Side-chain swaps in a minibinder against Nocardiopsis 8-oxo-dGTP diphosphatase

Target, 8-oxo-dGTP diphosphatase from Nocardiopsis: MQDGDGNGWVSLPDGSRRWGLYGAAGLLLYADDMSGTGHVLLQHRAEWTHMGGLWGIPGGARNRDETPLEAAVREFREEVTGDLSEYTVLGVHEHDLSVWRYDTFLVRMPELVPFHPGNSESLEVRWVSLDEAGGLPLLPAFRSAWPQLLAGLGAPSETSGA

Starting design, a 94-residue minibinder: MRERMERLLRLIVDAFEEILRRAAESNPEYRRLFDQVDFEELRRLAGNFPEFQRIMERIFKENPELFKSNRELKSFQRNFKGNFADFEEEERRQ

The two are predicted to dock like this:
């Protein structure tokens, strides 16, 4: 029994659909190279997938009993091979449509840890400099969020109250 | 456009064959399905999207637990349905 499994489509009022009965979440990993140049880890989607050939981040549907961060980390580990043991959450970008939401966690890594595709859904997983990232053929929703994500990576730290 | 769709459908068949072959290596129910599917015929049907669609939907309908129980096959079905829904939406707008 997969009770609480978030796999499924949610219909929005405009008739479009979003994947994730309880919303979805993903990780945007950030690290500086040895020269201090910032990079993010992006996933190049296999051409056969839905919206294939575009770039985005690892992520997927949240299960009912997970926090968004737990879902983002689980999905990352399912989709990407590599060492995700030392990371710091810098913040979160919340795309909240009321009936559905997507949370993108901004995560700092200590270095450009080598990551590779964990399954056939990705052609590659690659550290891309911030200057190059915006020029890639990004998934539409990720492209729309990119200016806010980039601003979040440049901020020293959030000081918002709880 | 027709040329792109035919290429995409062949890539979809390639992915289906590889994913199902891996599942079949460790589970006789997936092996039975793998042996039943004529992947070369599916590739030939890339030029006949309605027939391709009917065959794939029949496979999904006849084997719901196999596509539910294996993560890669579940993901394959999701991606297939996403692509398919987009095609139907575009046709409705025309």
């Amino acid at each position: 029994m997969q009770d609480g499994d978030g796999n499924g489509w949610v219909s929005l009022p405009d008739g479009s659909r979003r994947w994730g009965l309880y919303g979805a979440a993903g990780l945007l990993l950030y690290a500086d190279d040895m020269s201090g140049t910032g990079h993010v880890l992006l996933q190049h989607r296999a051409e056969w997938t839905h919206m294939g050939g575009l770039w985005g981040i690892p992520g997927g549907a949240r299960n009912r009993d997970e926090t968004p961060l737990e879902a983002a980390v689980r999905e990352f580990r399912e989709e990407v091979t590599g060492d995700l043991s030392e990371y710091t959450v810098l913040g979160v970008h919340e795309h909240d449509l009321s009936v559905w939401r997507y949370d993108t966690f901004l995560v700092r890594m200590p270095e450009l840890v080598p990551f590779h595709p964990g399954n056939s859904e990705s052609l590659e997983v690659r550290w891309v400099s911030l200057d190059e990232a915006g020029g890639l053929p990004l998934l539409p929703a990720f492209r729309s969020a990119w200016p806010q994500l980039l601003a979040g990576l440049g901020a020293p730290s959030e000081t918002s109250g709880a | 456009m027709r040329e792109r769709m035919e290429r995409l459908l062949r890539l979809i068949v390639d992915a289906f064959e590889e994913i199902l072959r891996r599942a079949a290596e460790s589970n006789p129910e997936y092996r039975r399905l793998f042996d039943q599917v004529d992947f070369e015929e599916l590739r030939r049907l890339a030029g006949n999207f309605p027939e391709f669609q009917r065959i794939m939907e029949r496979i999904f309908k006849e084997n719901p637990e196999l596509f539910k129980s294996n993560r890669e096959l579940k993901s394959f079905q999701r991606n297939f349905k996403g692509n398919f829904a987009d095609f139907e939406e575009e046709e409705r707008r025309q």

The site lay mostly on target loops, around E47 to M51 and N119 to E121, with strand residues W9, R17 and W19 nearby. In the starting design, binder L8, A15 and I19 on helix 1 and F76 on helix 6 surrounded target W48. Helix 6 also formed hydrogen bonds to target W48, H50 and E121. All structures and effects described here were computed rather than measured, with each effect resting on a model's rating of the predicted interface.

In trial 1, the swap G82M on helix 6 was predicted to improve binding. The glycine had made a backbone hydrogen bond to target H50, whereas methionine lay against target W9, W19 and H50. Its flexible, nonpolar side chain probably covered aromatic surface that glycine left open. The swap was carried forward.

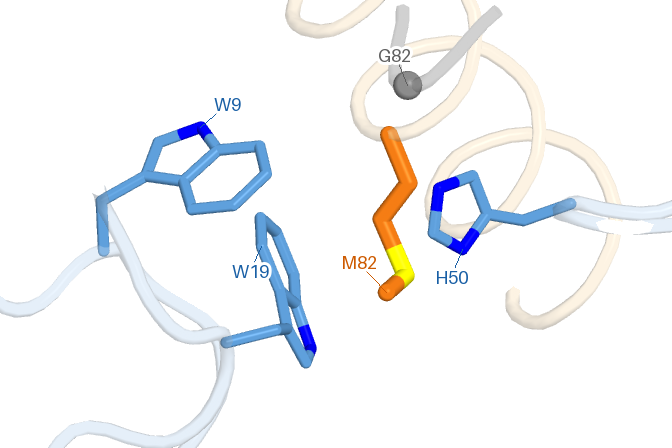
G82M is shown with target W9, W19 and H50, with the old side chain in gray, the new one in orange and target residues in blue. Each close-up shows one of several predicted models, with close polar atoms joined by dashes; a bond that most other predictions lack is treated as absent in the text.

Trial 2 combined I12V, R71H and N79V and was predicted to impair binding relative to the best design so far. On helix 6, V79 kept contact with target W48 and T49 and reached E121, but lost the hydrogen bond to the H50 backbone. Binder H71 traded contact with target E78 for a bond to the G118 backbone, while position 12 stayed marginal. The lost bond may have mattered, but no swap was isolated, and none was kept.

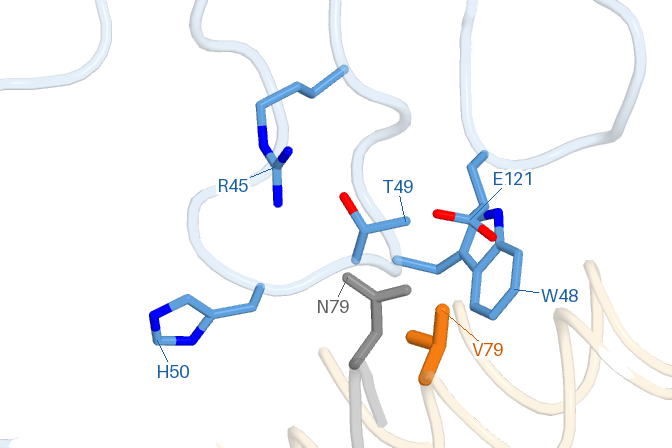
N79V is shown with target R45, W48, T49, H50 and E121.

L11R, I19L and E72N, in trial 3, were together predicted to impair binding. On helix 1, R11 leaned on target E47 and L19 still met target W48. On helix 6, N72 preserved the hydrogen bonding to target S120 but lost contact with N119. These modest changes did not clearly explain the result, and the set was dropped.

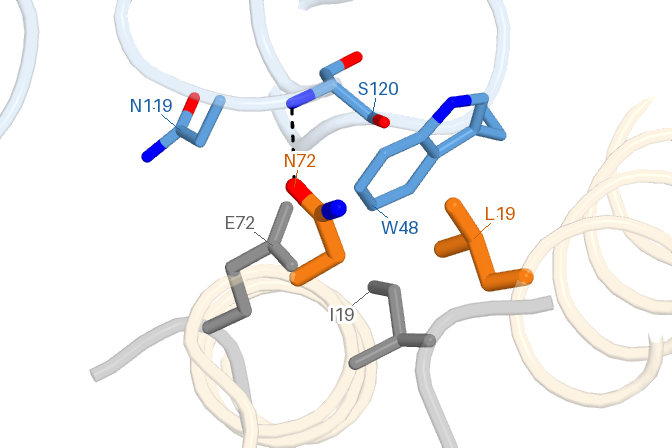
E72N and I19L are shown with target W48, N119 and S120.

Trial 4 introduced N79Q, K81L and N83R on helix 6, which were predicted to impair binding severely. Binder Q79 retained the bond to the target H50 backbone, and L81 reached target W19. Binder R83, however, bonded to the backbone of target T49 instead of W48 and lost contact with H50. Elsewhere, binder I19 left target W48 and binder E72 lost a bond to target S120. The longer polar side chains may have shifted the binder's seating. The best design so far was unchanged.

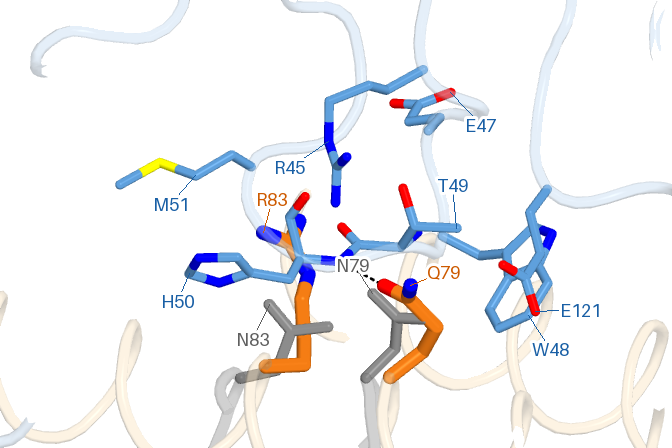
N79Q and N83R are shown with target residues including W48, T49, H50 and E121.

The single swap L8Y in trial 5 was predicted to impair binding greatly and was discarded. Leucine on helix 1 had grazed target E47 and W48, and tyrosine grazed only E47. The larger ring may have fitted poorly, but such faint contacts did not account for the size of the effect.

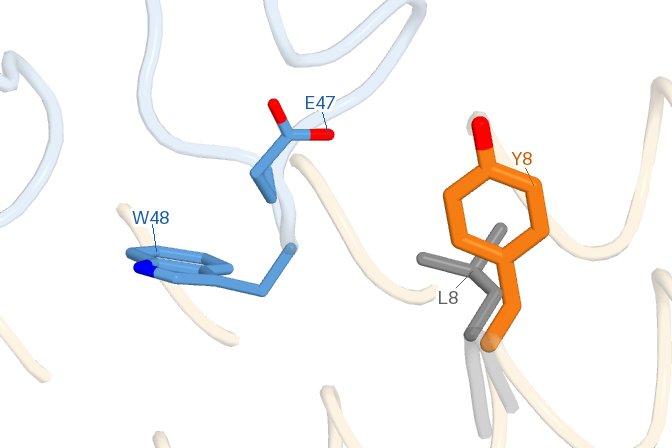
L8Y is shown with target E47 and W48.

In trial 6, I19M, E72F and N83T were predicted to impair binding sharply. Binder M19 still rested on target W48. Binder F72 stayed against target N119 but lost the hydrogen bonding to S120, which a phenyl ring cannot supply. The shorter T83 lost the bond to the target W48 backbone. Either polar loss could have contributed, and the swaps were set aside.

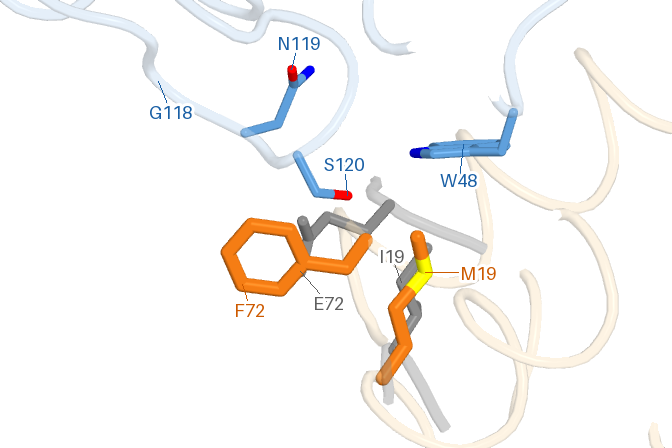
E72F and I19M are shown with target W48, G118, N119 and S120.

Trial 7 tested A15T, E72D and A85Q, a set predicted to impair binding by a wide margin. Binder T15 remained on target W48, D72 kept the bonds to target S120, and Q85 reached target W9 and R17. Binder I19 lost contact with target W48, perhaps because the branched threonine one turn away altered the fit. Although contacts were gained, including a salt bridge from binder K74 to target E78, the best design so far stood.

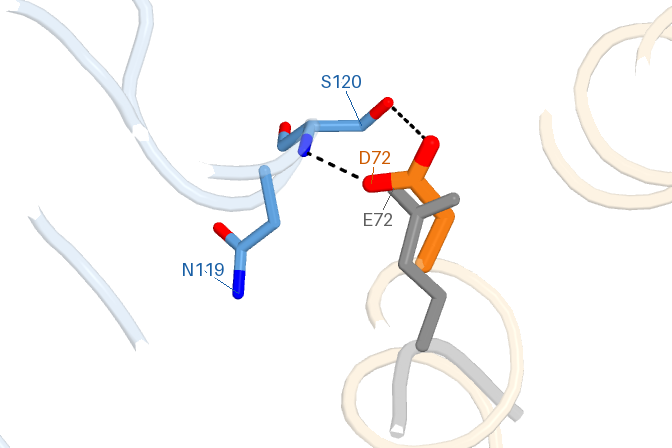
E72D is shown with target N119 and S120.

N79L, alone in trial 8, was predicted to impair binding severely and was not kept. Asparagine had lain against target W48 and T49 while bonding to the H50 backbone. Leucine is similar in size but has no polar group, which suggested that this position needs hydrogen bonding. The variant could not be placed reliably on the target, so its contacts remained unknown.

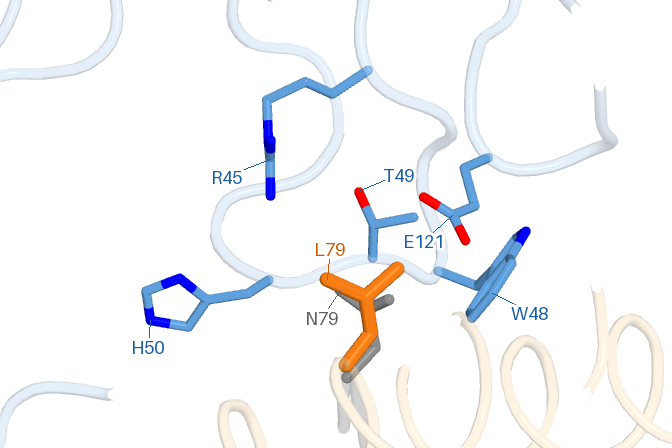
N79L is shown with target R45, W48, T49, H50 and E121.

Trial 9 made the swap K68R on helix 5, which was predicted to leave binding about the same. Lysine had no lasting target contact in the best design so far, and arginine only brushed target Q2. Exchanging positive residues at this edge seemed to matter little, and lysine stayed.

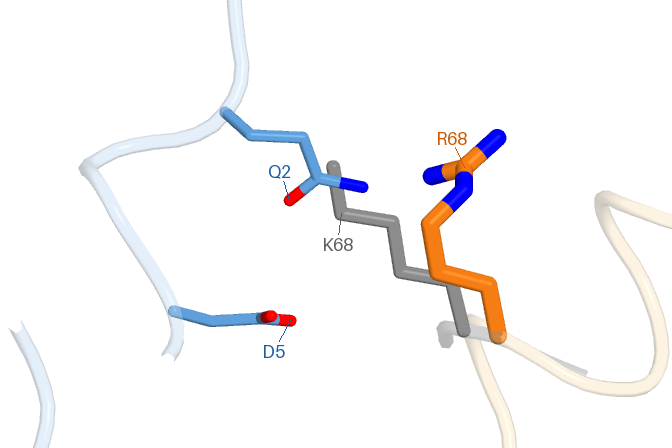
K68R is shown with target Q2 and D5.

Trial 10 combined S69A, S75A and N79H and was predicted to improve binding. Binder H79 preserved the contacts with target W48 and T49 and the bond to the H50 backbone, and it also touched and hydrogen-bonded to target E121. Binder A75 now lay against E121 where serine had bonded to it, and position 69 remained off the interface. Histidine's ring can both pack and hydrogen-bond, so it plausibly bridged the two target loops, though its share was not isolated. All three swaps were carried forward.

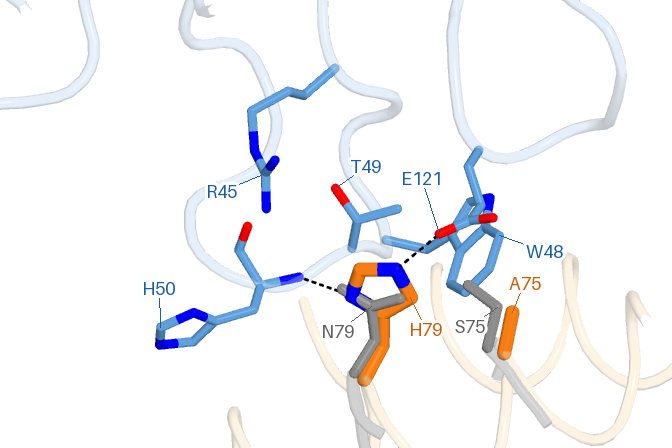
N79H and S75A are shown with target R45, W48, T49, H50 and E121.

With E18A in trial 11, predicted binding was essentially unchanged. Neither side chain at this helix 1 position engaged the target consistently, so the charge probably contributed little to the interface. Glutamate was retained.

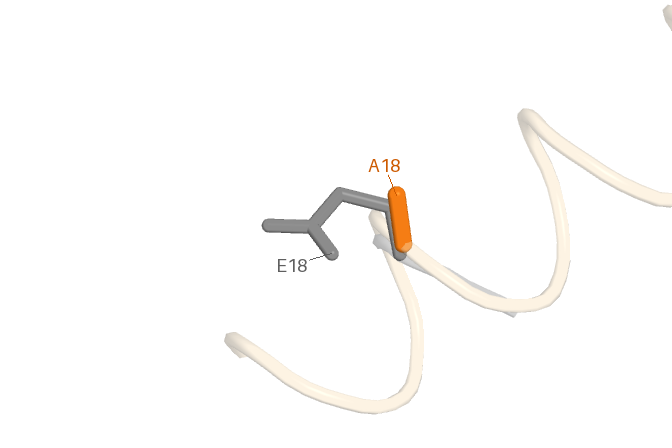
E18A is shown, with no target residue near enough to be drawn.

P50G, K81L and F87M, in trial 12, were together predicted to improve binding. Binder K81 had only skimmed target W9, whereas leucine settled on target W19, a suitable partner for a nonpolar side chain. Binder positions 50 and 87 stayed clear of the target, while binder R7 gained a salt bridge to target E47. Leucine offered the most direct explanation, but it had also been in the unfavorable set of trial 4, and indirect effects of the other swaps could not be excluded. This became the best design so far.

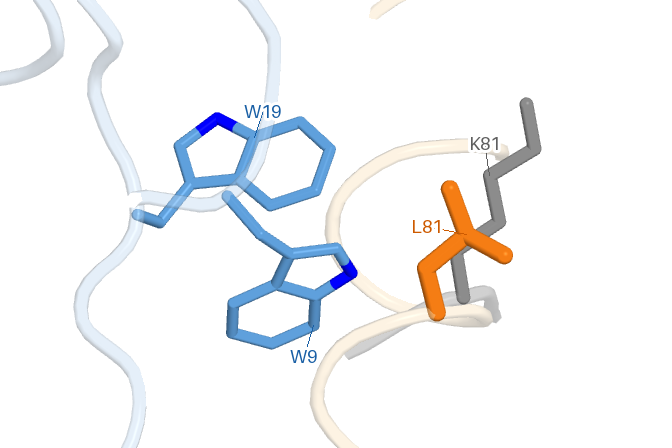
K81L is shown with target W9 and W19.

Trial 13 tested I12V, K68R and F76Y, which had no appreciable predicted effect on binding. Binder Y76 met target W48 as phenylalanine had, V12 remained at the fringe of that tryptophan, and R68 lost the contact that lysine now made with target Q2. Either aromatic ring appeared acceptable at position 76. None of the swaps was adopted.

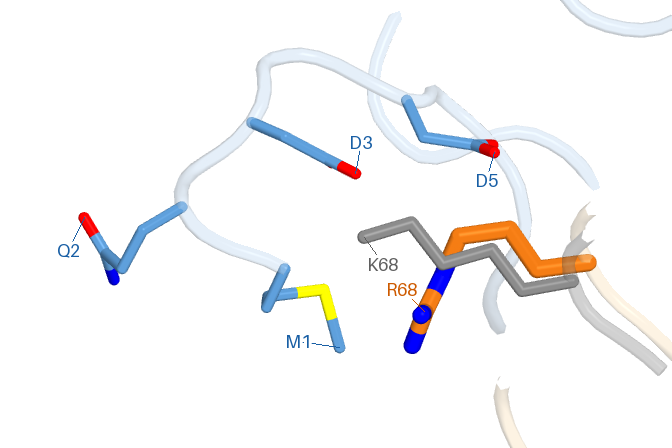
K68R is shown with target M1, Q2, D3 and D5.

In trial 14, L11G, I12F and N83V were predicted to impair binding. Binder F12 made fuller contact with target W48, and position 11 stayed peripheral. Binder V83 lay against target H50 but lost the bond to the W48 backbone, and the salt bridge from binder R7 to target E47 disappeared. Those losses, or a helix loosened by glycine, may have outweighed the added packing. The set was dropped.

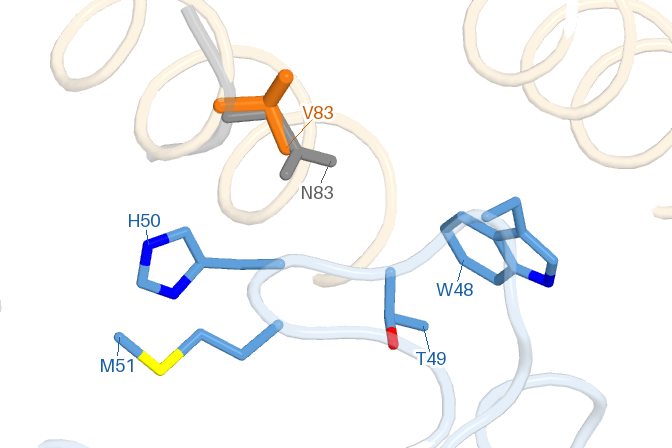
N83V is shown with target W48, T49, H50 and M51.

Trial 15 introduced R78F, M82S and N83Y on helix 6, which were predicted to impair binding greatly. Binder F78 stayed on target W19 but gave up arginine's salt bridge to target E121. The small S82 no longer reached target W19, nor did binder L81, and Y83 lost the bond to the target W48 backbone. Both polar and nonpolar losses probably contributed, despite new contacts elsewhere, and the swaps were discarded.

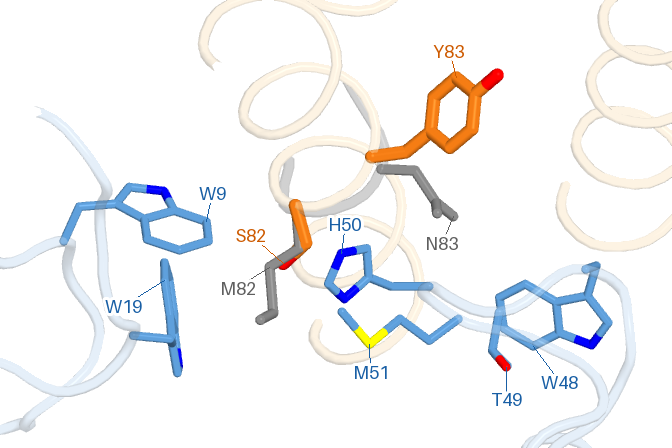
M82S and N83Y are shown with target residues including W9, W19, W48 and H50.

L8Y, E72K and R78S, in trial 16, were predicted to impair binding severely and were not kept. Binder Y8 exchanged leucine's contact with target W48 for a bond to the T49 backbone. Binder K72 touched target N119, as glutamate had, and S78 kept contact with target W19 but lost the salt bridge to E121. L8Y had been very unfavorable alone in an earlier design, so the cost of the charge changes was unclear.

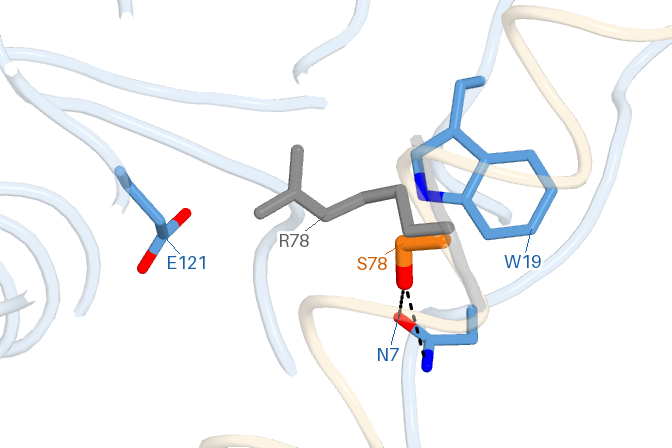
R78S is shown with target N7, W19 and E121.

Trial 17 made the single swap N83A, which was predicted to impair binding. Alanine lost the bond to the target W48 backbone and only grazed H50. At target E47, binder L11 gained contact while binder R7 lost its salt bridge. This isolated swap supported the inference that asparagine helps seat helix 6 on the loop through its backbone bond, and N83 was retained.

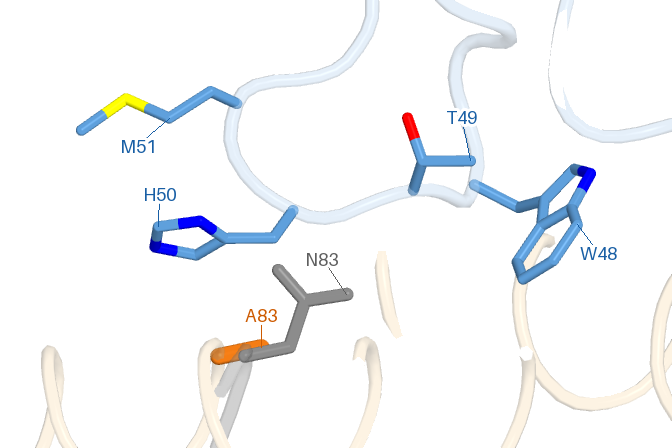
N83A is shown with target W48, T49, H50 and M51.

The best design overall came from trial 12 and carried P50G, S69A, S75A, N79H, K81L, G82M and F87M. It was predicted to bind far better than the starting design, and its interface was modelled with confidence.

Final design: MRERMERLLRLIVDAFEEILRRAAESNPEYRRLFDQVDFEELRRLAGNFGEFQRIMERIFKENPELFKANRELKAFQRHFLMNFADMEEEERRQ

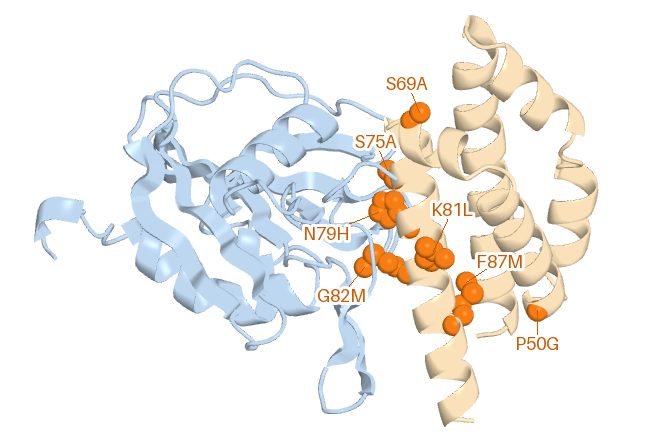
The whole final complex is shown with the target in pale blue, the binder in pale orange and the side chains that differ from the start as orange spheres.

Against this target, the predictions favored nonpolar cover for the tryptophans. Aliphatic binder residues L8, A15 and I19, with an aromatic ring at 76, enclosed target W48, while M82, L81 and A85 covered the target W9 and W19 patch. Methionine at 82 was the only gain demonstrated by a single swap. The predictions also favored well-fitted polar groups along helix 6: asparagine at 83 for the target W48 backbone, histidine at 79 for the target H50 backbone and E121, and, less directly supported, arginine at 78 for a salt bridge to target E121. Binder R7 and D86 paired with target E47 and H50, respectively, but were never varied.

The predictions argued most clearly against tyrosine at binder position 8, leucine at 79 and alanine at 83. Every other replacement of N83, and every replacement of E72, also fared poorly, though always alongside other swaps. The swaps at peripheral positions 18 and 68 made little difference, and extra contacts did not by themselves ensure better predicted binding.